# Substitutions in a helical minibinder against Vibrio flavodoxin

The starting design was a 65-residue minibinder that laid two helices against its target, a flavodoxin from Vibrio.

Target sequence: MTIQNDQILNLVTRKNAWLSSQVDVEFPTKESIAGRELYRASQSNKSYSEEKASDFEAVADELYIVDFHRLTICFAMLCAKHWESESDQALMIEFLTQIILEPDFPIIIAFKNGEPVGCALSTLHNNEILISDIYLEDFTSEKYINLVQQLINFISNNFDAEKYYVEHHNFHTQG

Starting design: SLGMTPEEEQEFLDAAEAKYEETMAEYWRLEDEAKAAGDRELWEEISNERNAFRRAFVAIIISFL

This is the structural model for those sequences.
Amino acid sequence: MTIQNDQILNLVTRKNAWLSSQVDVEFPTKESIAGRELYRASQSNKSYSEEKASDFEAVADELYIVDFHRLTICFAMLCAKHWESESDQALMIEFLTQIILEPDFPIIIAFKNGEPVGCALSTLHNNEILISDIYLEDFTSEKYINLVQQLINFISNNFDAEKYYVEHHNFHTQG
Amino acid sequence: SLGMTPEEEQEFLDAAEAKYEETMAEYWRLEDEAKAAGDRELWEEISNERNAFRRAFVAIIISFL
Repeated sequence: MTIQNDQILNLVTRKNAWLSSQVDVEFPTKESIAGRELYRASQSNKSYSEEKASDFEAVADELYIVDFHRLTICFAMLCAKHWESESDQALMIEFLTQIILEPDFPIIIAFKNGEPVGCALSTLHNNEILISDIYLEDFTSEKYINLVQQLINFISNNFDAEKYYVEHHNFHTQG
Repeated sequence: SLGMTPEEEQEFLDAAEAKYEETMAEYWRLEDEAKAAGDRELWEEISNERNAFRRAFVAIIISFL
């Protein structure tokens, strides 16, 4: 896959470097290292778009910026569902639960009726934002498009952002 | 749920998270001390214990999600 937008490439590089660094410690678990490798391998299956704010039908009734460990684990569980096997999901959870929250990489959980229905990772740099690692329960293309716009609306109310880029998971290339 | 009401579950989870934060801070302190002392074997042992504790906490939280 070729990233043709320099701004997207810069943001993707920042995101991937940050996530990789979460297990660059003296004594990482073998499972977290294996999870990082699964995450790295998935990066060839992504596509990117520049998005502008537009109208949407809300998919969730509340979006929340993660600020404590319990919701970081919720993000890890949701994101891990992109992998089919239980063993891969366990490795992904081990990797993603190593995350130490940082202001430049806000994690968002979307709730409906008190239940988590989706998530995303944000990467903030120079008033540009990459929204990545989007998962949506009970996926349809229409719900996904609306969730992306709902995320943009939420982020626009919480951060000074001028440009929005979205990293999409290519389900058809994961088989 | 072990016969807990939703309110009792929330209280349990809040207490577990508070205990987790306290315990993780203690592990980090002990790791820093072992690192400063140059005791790599002790540093690794404490780090392995911290990782096991984190996994147990994750498993607990997942059981309520």

On the binder's first helix, Leu13, Asp14 and Glu17 gathered around target Arg70, while Tyr20 and Glu21 met target His69. Early in the second helix, Arg40, Trp43, Glu44 and Ser47 surrounded target Phe27. Polar residues in its middle reached target Thr29, Glu31, Glu94 and Thr97, and the binder's hydrophobic end covered target Ile73, Cys74 and Met77.

All structures and effects described here were predicted, and none came from measurement. Each mutant was built from and compared with the current lead, initially the starting design.

## L13D

The substitution L13D gave a far poorer predicted binder. Leu13, on the first helix, had rested against target Arg70, and the mutant could not be placed reliably. Although aspartate can pair with arginine, this position may have needed nonpolar contact with the arginine's carbon chain.

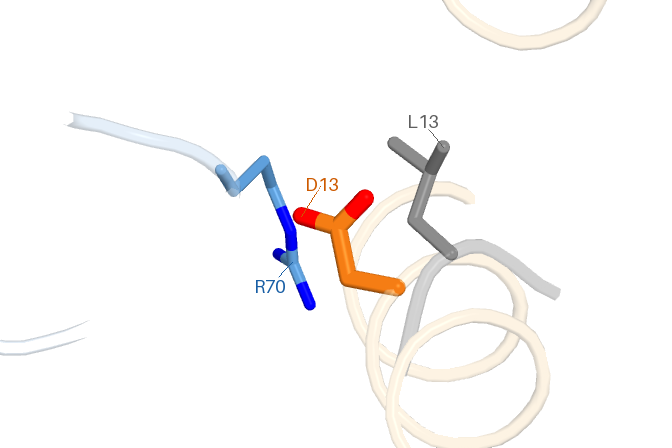
L13D overlaid on the earlier pose, with the old side chain gray, the new one orange and target Arg70 blue. The close-ups each come from a single predicted structure, whose polar contacts are dashed; the description keeps to bonds found in a majority of the models.

## S1P, L2P, W43E and I62L

With S1P, L2P, W43E and I62L, the modelled interaction became much weaker, leaving no convincing binding arrangement. The binder's first two residues had made no lasting contact, whereas Trp43 had covered target Glu26 and Phe27, and Ile62 had touched target Met77. A carboxylate beside Glu26 was a plausible cause, though it was not tested alone.

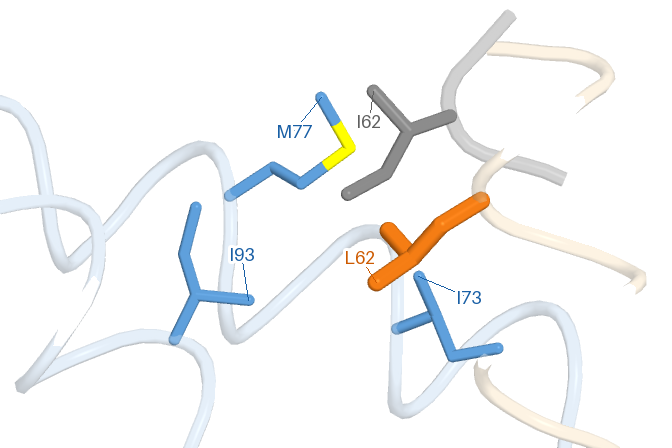
I62L with target Ile73, Met77 and Ile93.

## D14L and I61T

Pairing D14L with I61T was predicted to be very harmful. Binder Asp14 had formed a salt bridge with target Arg70, and binder Ile61 had lain against Arg70 and Ile73. The mutant's position was uncertain, perhaps through the loss of a complementary charge, the addition of a hydroxyl to a nonpolar contact, or both.

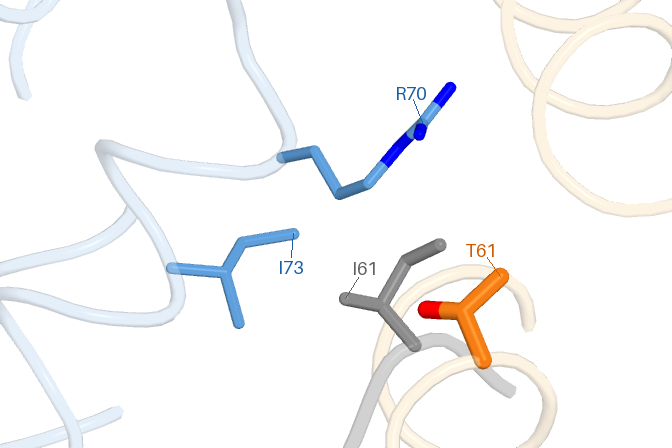
I61T superimposed on the earlier pose, beside target Arg70 and Ile73.

## L13Q, E17Y, Y20H and I61E

The mutant carrying L13Q, E17Y, Y20H and I61E was a much poorer predicted binder, with no dependable placement. The original residues had all faced the target segment from Phe68 to Ile73. Tyrosine could not reproduce Glu17's salt bridge to target Arg70, and Glu61 would have brought charge against Ile73, but the individual effects could not be separated.

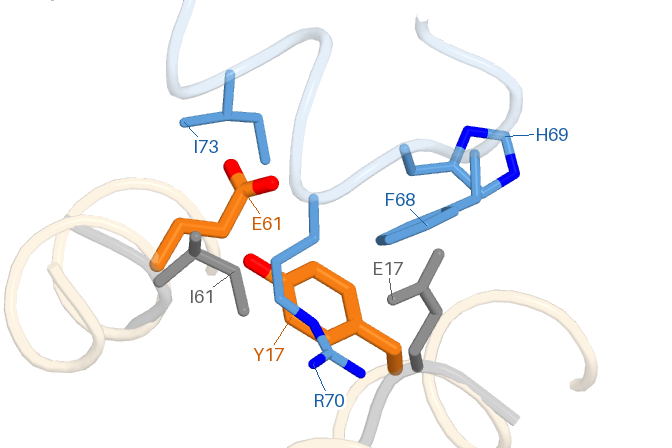
E17Y and I61E laid onto the earlier pose, with target Phe68, His69, Arg70 and Ile73.

## E44R

E44R strengthened the modelled interaction, and this mutant became the current lead. On the second helix, Arg44 lay against target Phe27 as the glutamate had, while contact with target His69 passed from binder Glu21 to Glu17. Arginine may have better suited an aromatic ring next to the target's acidic Glu26, although it formed no salt bridge.

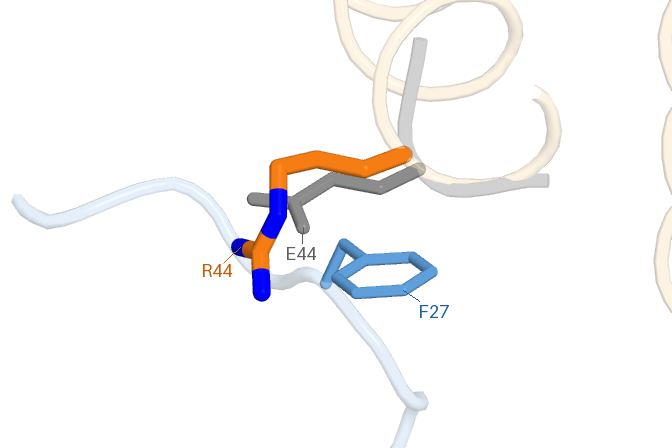
E44R beside target Phe27.

## D14P, E17D, R40K and F57L

Together, D14P, E17D, R40K and F57L were predicted to do considerable harm, and no clear complex emerged. Binder Asp14 and Arg40 had paired with target Arg70 and Glu26, respectively. Binder Glu17 had hydrogen-bonded to the target backbone at His69 and Arg70, and Phe57 had met target His69 and Ile73. Proline may have disturbed the first helix as well as removing a charge, while the other replacements shortened the side chains' reach.

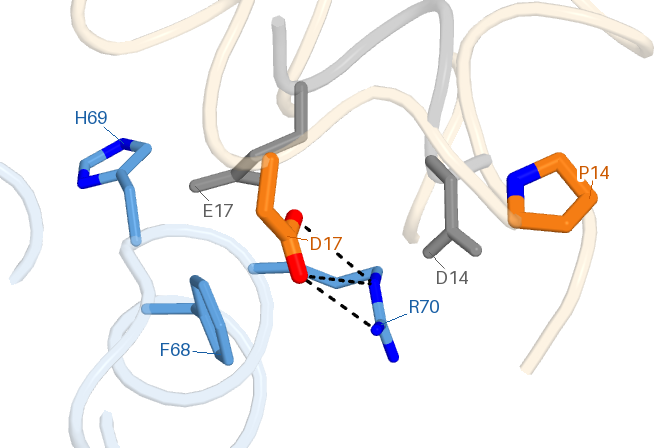
E17D and D14P with target Phe68, His69 and Arg70.

## R40W and R55Y

A far poorer predicted binder resulted from R40W and R55Y. Both second-helix arginines had formed salt bridges, Arg40 with target Glu26 and Arg55 with target Glu31 and Glu94. Neutral aromatic rings could not supply that charge pairing, which may explain why the mutant found no well-defined position.

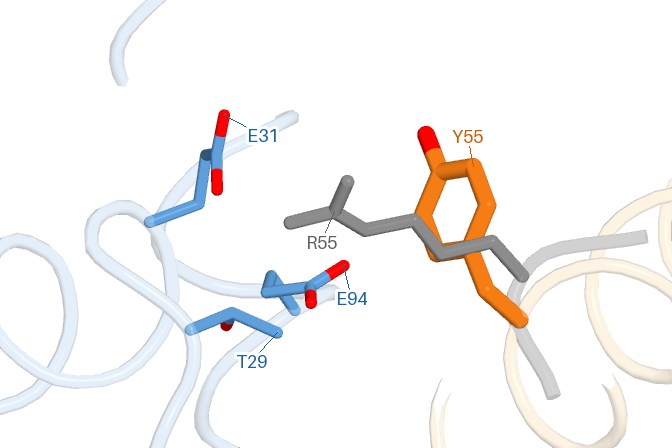
R55Y with target Thr29, Glu31 and Glu94.

## Y20I and R54A

The modelled interaction weakened sharply with Y20I and R54A, and the binding geometry became uncertain. Binder Tyr20 had leaned on target His69, while binder Arg54 had hydrogen-bonded to target Gln98. The smaller, nonpolar side chains could offer no hydrogen bonds and probably fell short of these partners.

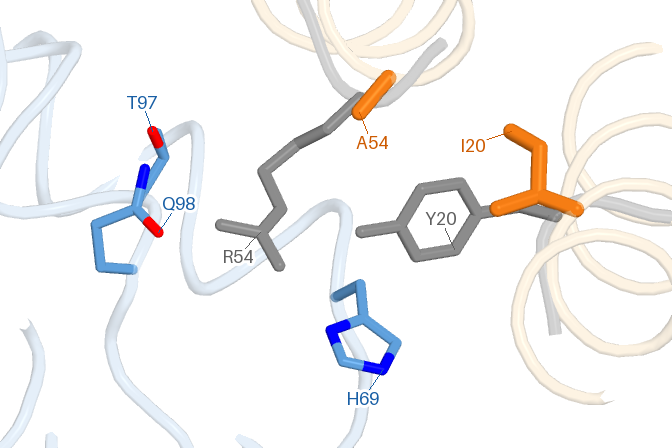
R54A and Y20I overlaid on the earlier pose, with target His69, Thr97 and Gln98.

## W43Q, R44E, N51Q and R55Q

Combining W43Q, R44E, N51Q and R55Q was predicted to be highly harmful and left the complex unresolved. Binder Trp43 and Arg44 had flanked target Phe27, Asn51 had touched target Thr29, and Arg55 had bridged target Glu31 and Glu94. Besides reversing the helpful E44R, the set made the second helix more negative, a likely disadvantage opposite the target's glutamates.

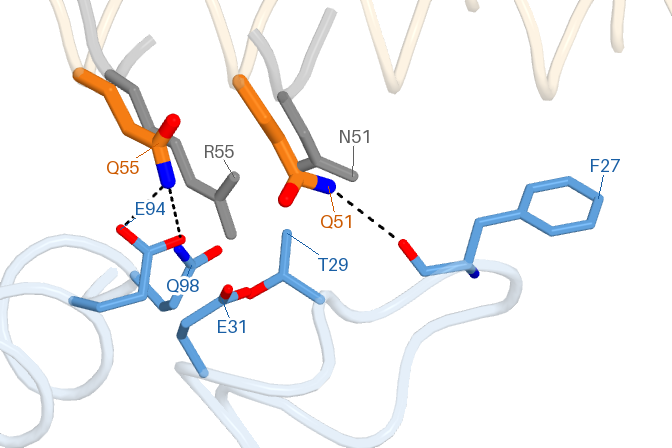
R55Q and N51Q among target Phe27, Thr29, Glu31, Glu94 and Gln98.

## E17A, W43Q, R44M and V58L

E17A, W43Q, R44M and V58L produced a much poorer predicted binder without a trustworthy fit. Alanine could not make Glu17's hydrogen bonds to the target backbone. Binder positions 43 and 44 lost an aromatic ring and a positive charge beside target Phe27, and leucine added bulk where Val58 had met target Ile73 and Thr97. Any of these could have contributed.

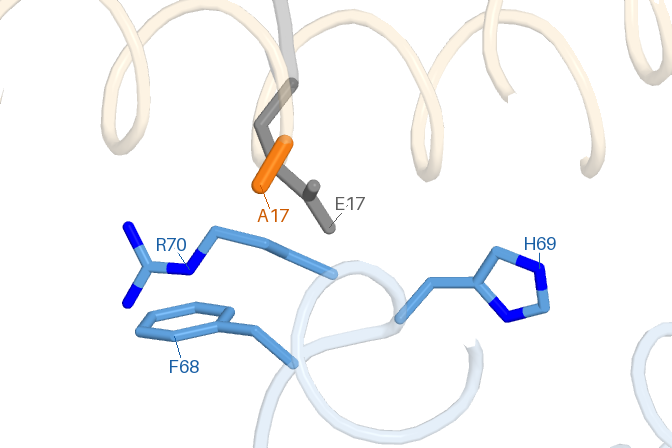
E17A with target Phe68, His69 and Arg70.

## S47T and I62L

S47T and I62L were jointly predicted to be helpful, and both entered the current lead. On the second helix, Thr47 kept serine's contact with target Phe27, while Leu62 retained target Met77 and also reached Ile73. Threonine's extra methyl group or leucine's different branching may have improved the fit, but neither substitution was isolated.

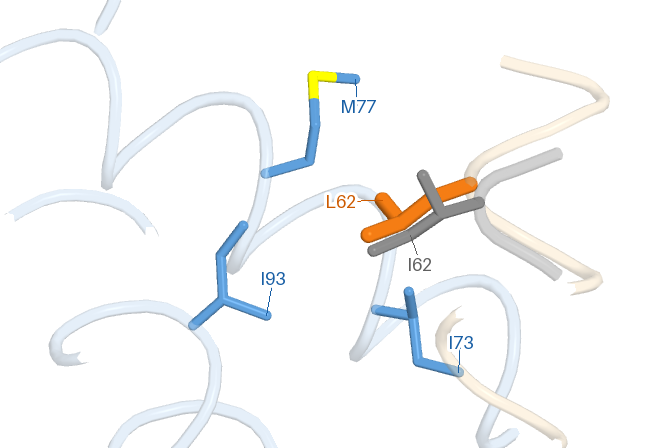
I62L alongside target Ile73, Met77 and Ile93.

## I61V

I61V was predicted to be harmless but brought no clear gain, so the current lead kept isoleucine. Binder Val61 preserved the contacts with target Arg70 and Ile73, and binder Glu17 gained a salt bridge to Arg70. A slightly smaller branched hydrophobic residue apparently sufficed here.

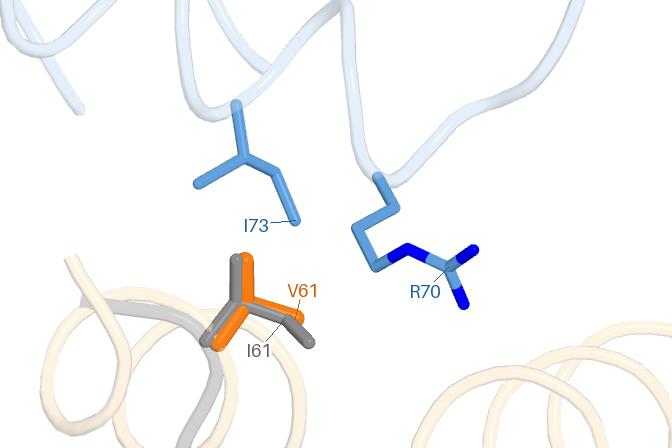
I61V with target Arg70 and Ile73.

## R55G and L65Y

After R55G and L65Y, the modelled interaction was far weaker and the binder's orientation unclear. Glycine removed Arg55's salt bridges to target Glu31 and Glu94 and may have loosened the helix. The binder's terminal Leu65 had nestled against target Cys74 and Met77, where tyrosine might have been too large.

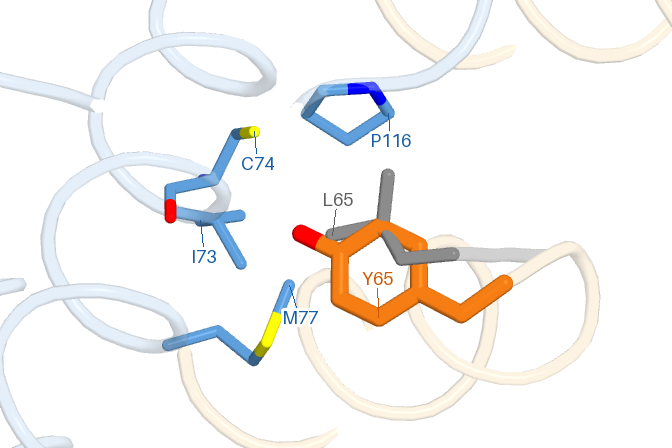
L65Y superimposed on the earlier pose, with target Ile73, Cys74, Met77 and Pro116.

## T47V

T47V alone made a far poorer predicted binder. Binder Thr47 had sat against target Phe27, and the mutant had no reliable placement. Valine is nearly the same shape, with a methyl replacing the hydroxyl, so the hydroxyl shared by serine and threonine may have mattered. The contacts did not show why.

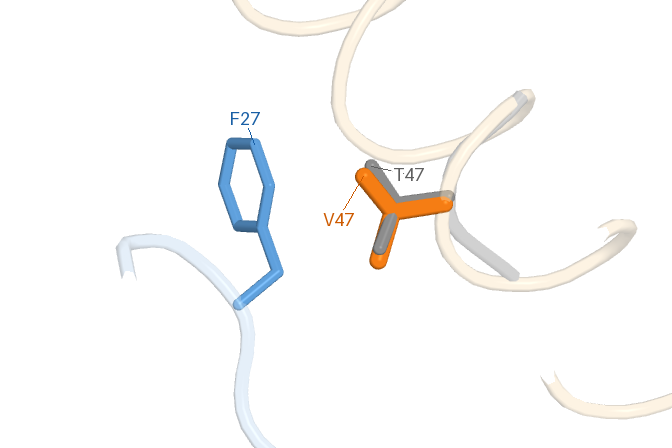
T47V laid onto the earlier pose beside target Phe27.

## E17N

The substitution E17N greatly weakened the modelled interaction. Like glutamate, binder Asn17 touched target Phe68 and Arg70 and hydrogen-bonded to the backbone of His69 and Arg70, but binder Leu13 lost its backbone hydrogen bond to Arg70. Glutamate's charge or length may have helped seat the first helix, although the contacts explained little of so large a loss.

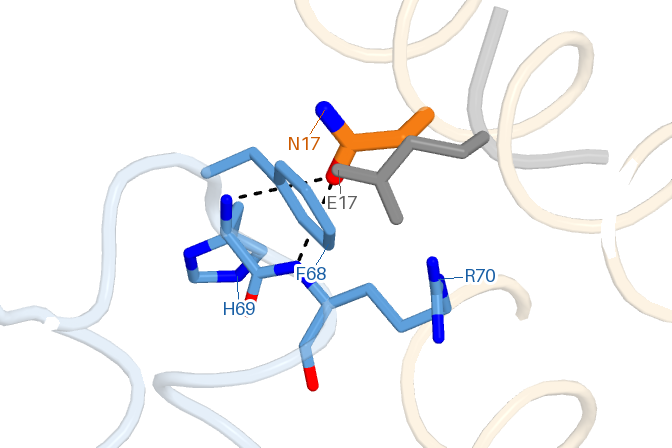
E17N with target Phe68, His69 and Arg70.

## E21D, R44P, F57G and V58M

The set E21D, R44P, F57G and V58M was predicted to be severely harmful, yielding no credible complex. Binder Glu21 had only grazed target Phe68, but Arg44 had contacted target Phe27, and Phe57 and Val58 had covered target Ile73. Proline and glycine may have destabilized the second helix while also stripping away contact surface.

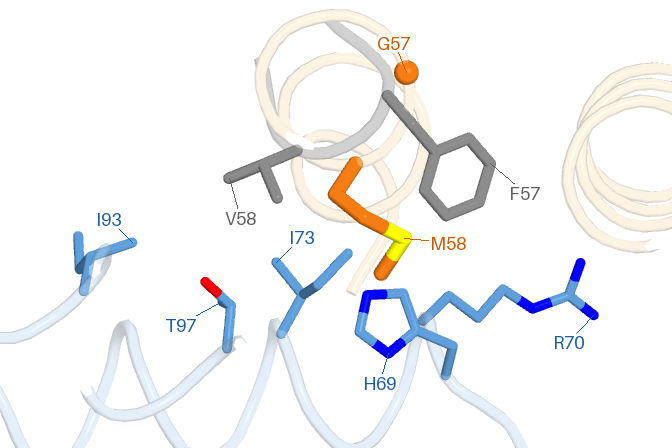
V58M and F57G overlaid on the earlier pose, with target His69, Arg70, Ile73, Ile93 and Thr97.

## K19H, W43L, N51H and I61V

The mutant with K19H, W43L, N51H and I61V was a better predicted binder and became the current lead. Binder His51 kept asparagine's contact with target Thr29 and hydrogen-bonded to the backbone of Phe27, as Asn51 had in the starting design. Leu43 still covered target Glu26 and Phe27, Val61 still met target Arg70 and Ile73, and position 19 remained without a steady partner. Binder Arg54 also gained contact with target Gln98. The regained hydrogen bond may have helped, though no single substitution could be credited.

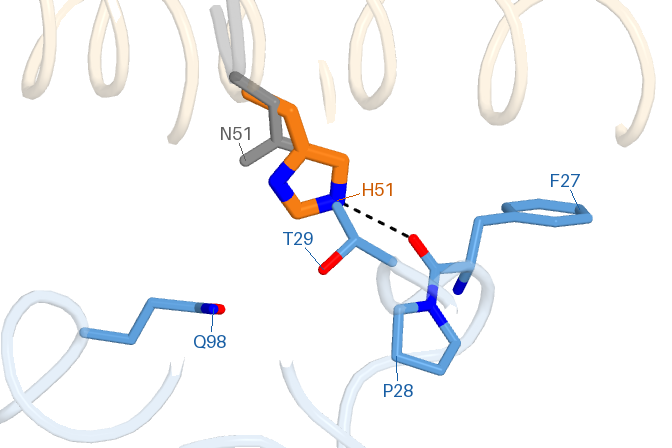
N51H with target Phe27, Pro28, Thr29 and Gln98.

## The final design and the target's preferences

The best design overall carried K19H, W43L, E44R, S47T, N51H, I61V and I62L. It was a far better predicted binder than the start, with a confidently modelled interface.

Final design: SLGMTPEEEQEFLDAAEAHYEETMAEYWRLEDEAKAAGDRELLREITNERHAFRRAFVAIVLSFL

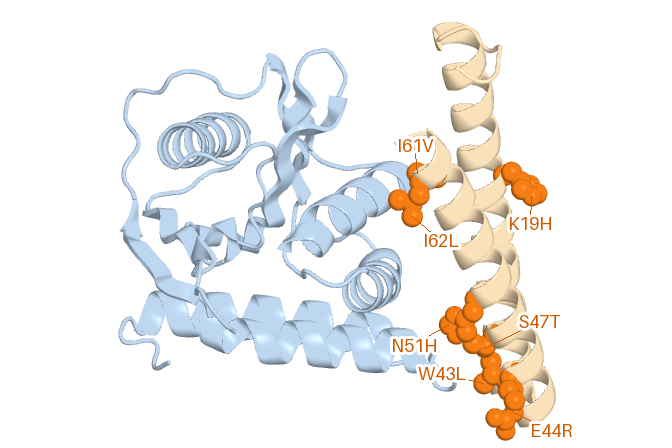
The whole final complex, with the target pale blue, the binder pale orange and side chains that differ from the start as orange spheres.

On the first helix, the predictions favored nonpolar Leu13 and acidic Asp14 and Glu17 around target Arg70, with Tyr20 against target His69. Around target Phe27, they favored a hydrophobic residue at binder position 43, arginine over glutamate at 44, a small hydroxyl-bearing residue at 47 and a hydrogen-bonding side chain at 51. Binder arginines at 40, 54 and 55 complemented target Glu26, Glu31 and Glu94. The target's Ile73, Cys74 and Met77 patch suited hydrophobic residues at binder positions 57, 58, 61, 62 and 65, with either isoleucine or valine at 61.

The clearest substitutions to avoid were L13D, E17N and T47V, each predicted to be very harmful alone. The predictions also disfavored proline or glycine within the helices, removal of the salt-bridging arginines, and polar residues at 43 or 61, although that evidence came only from mutants with several substitutions.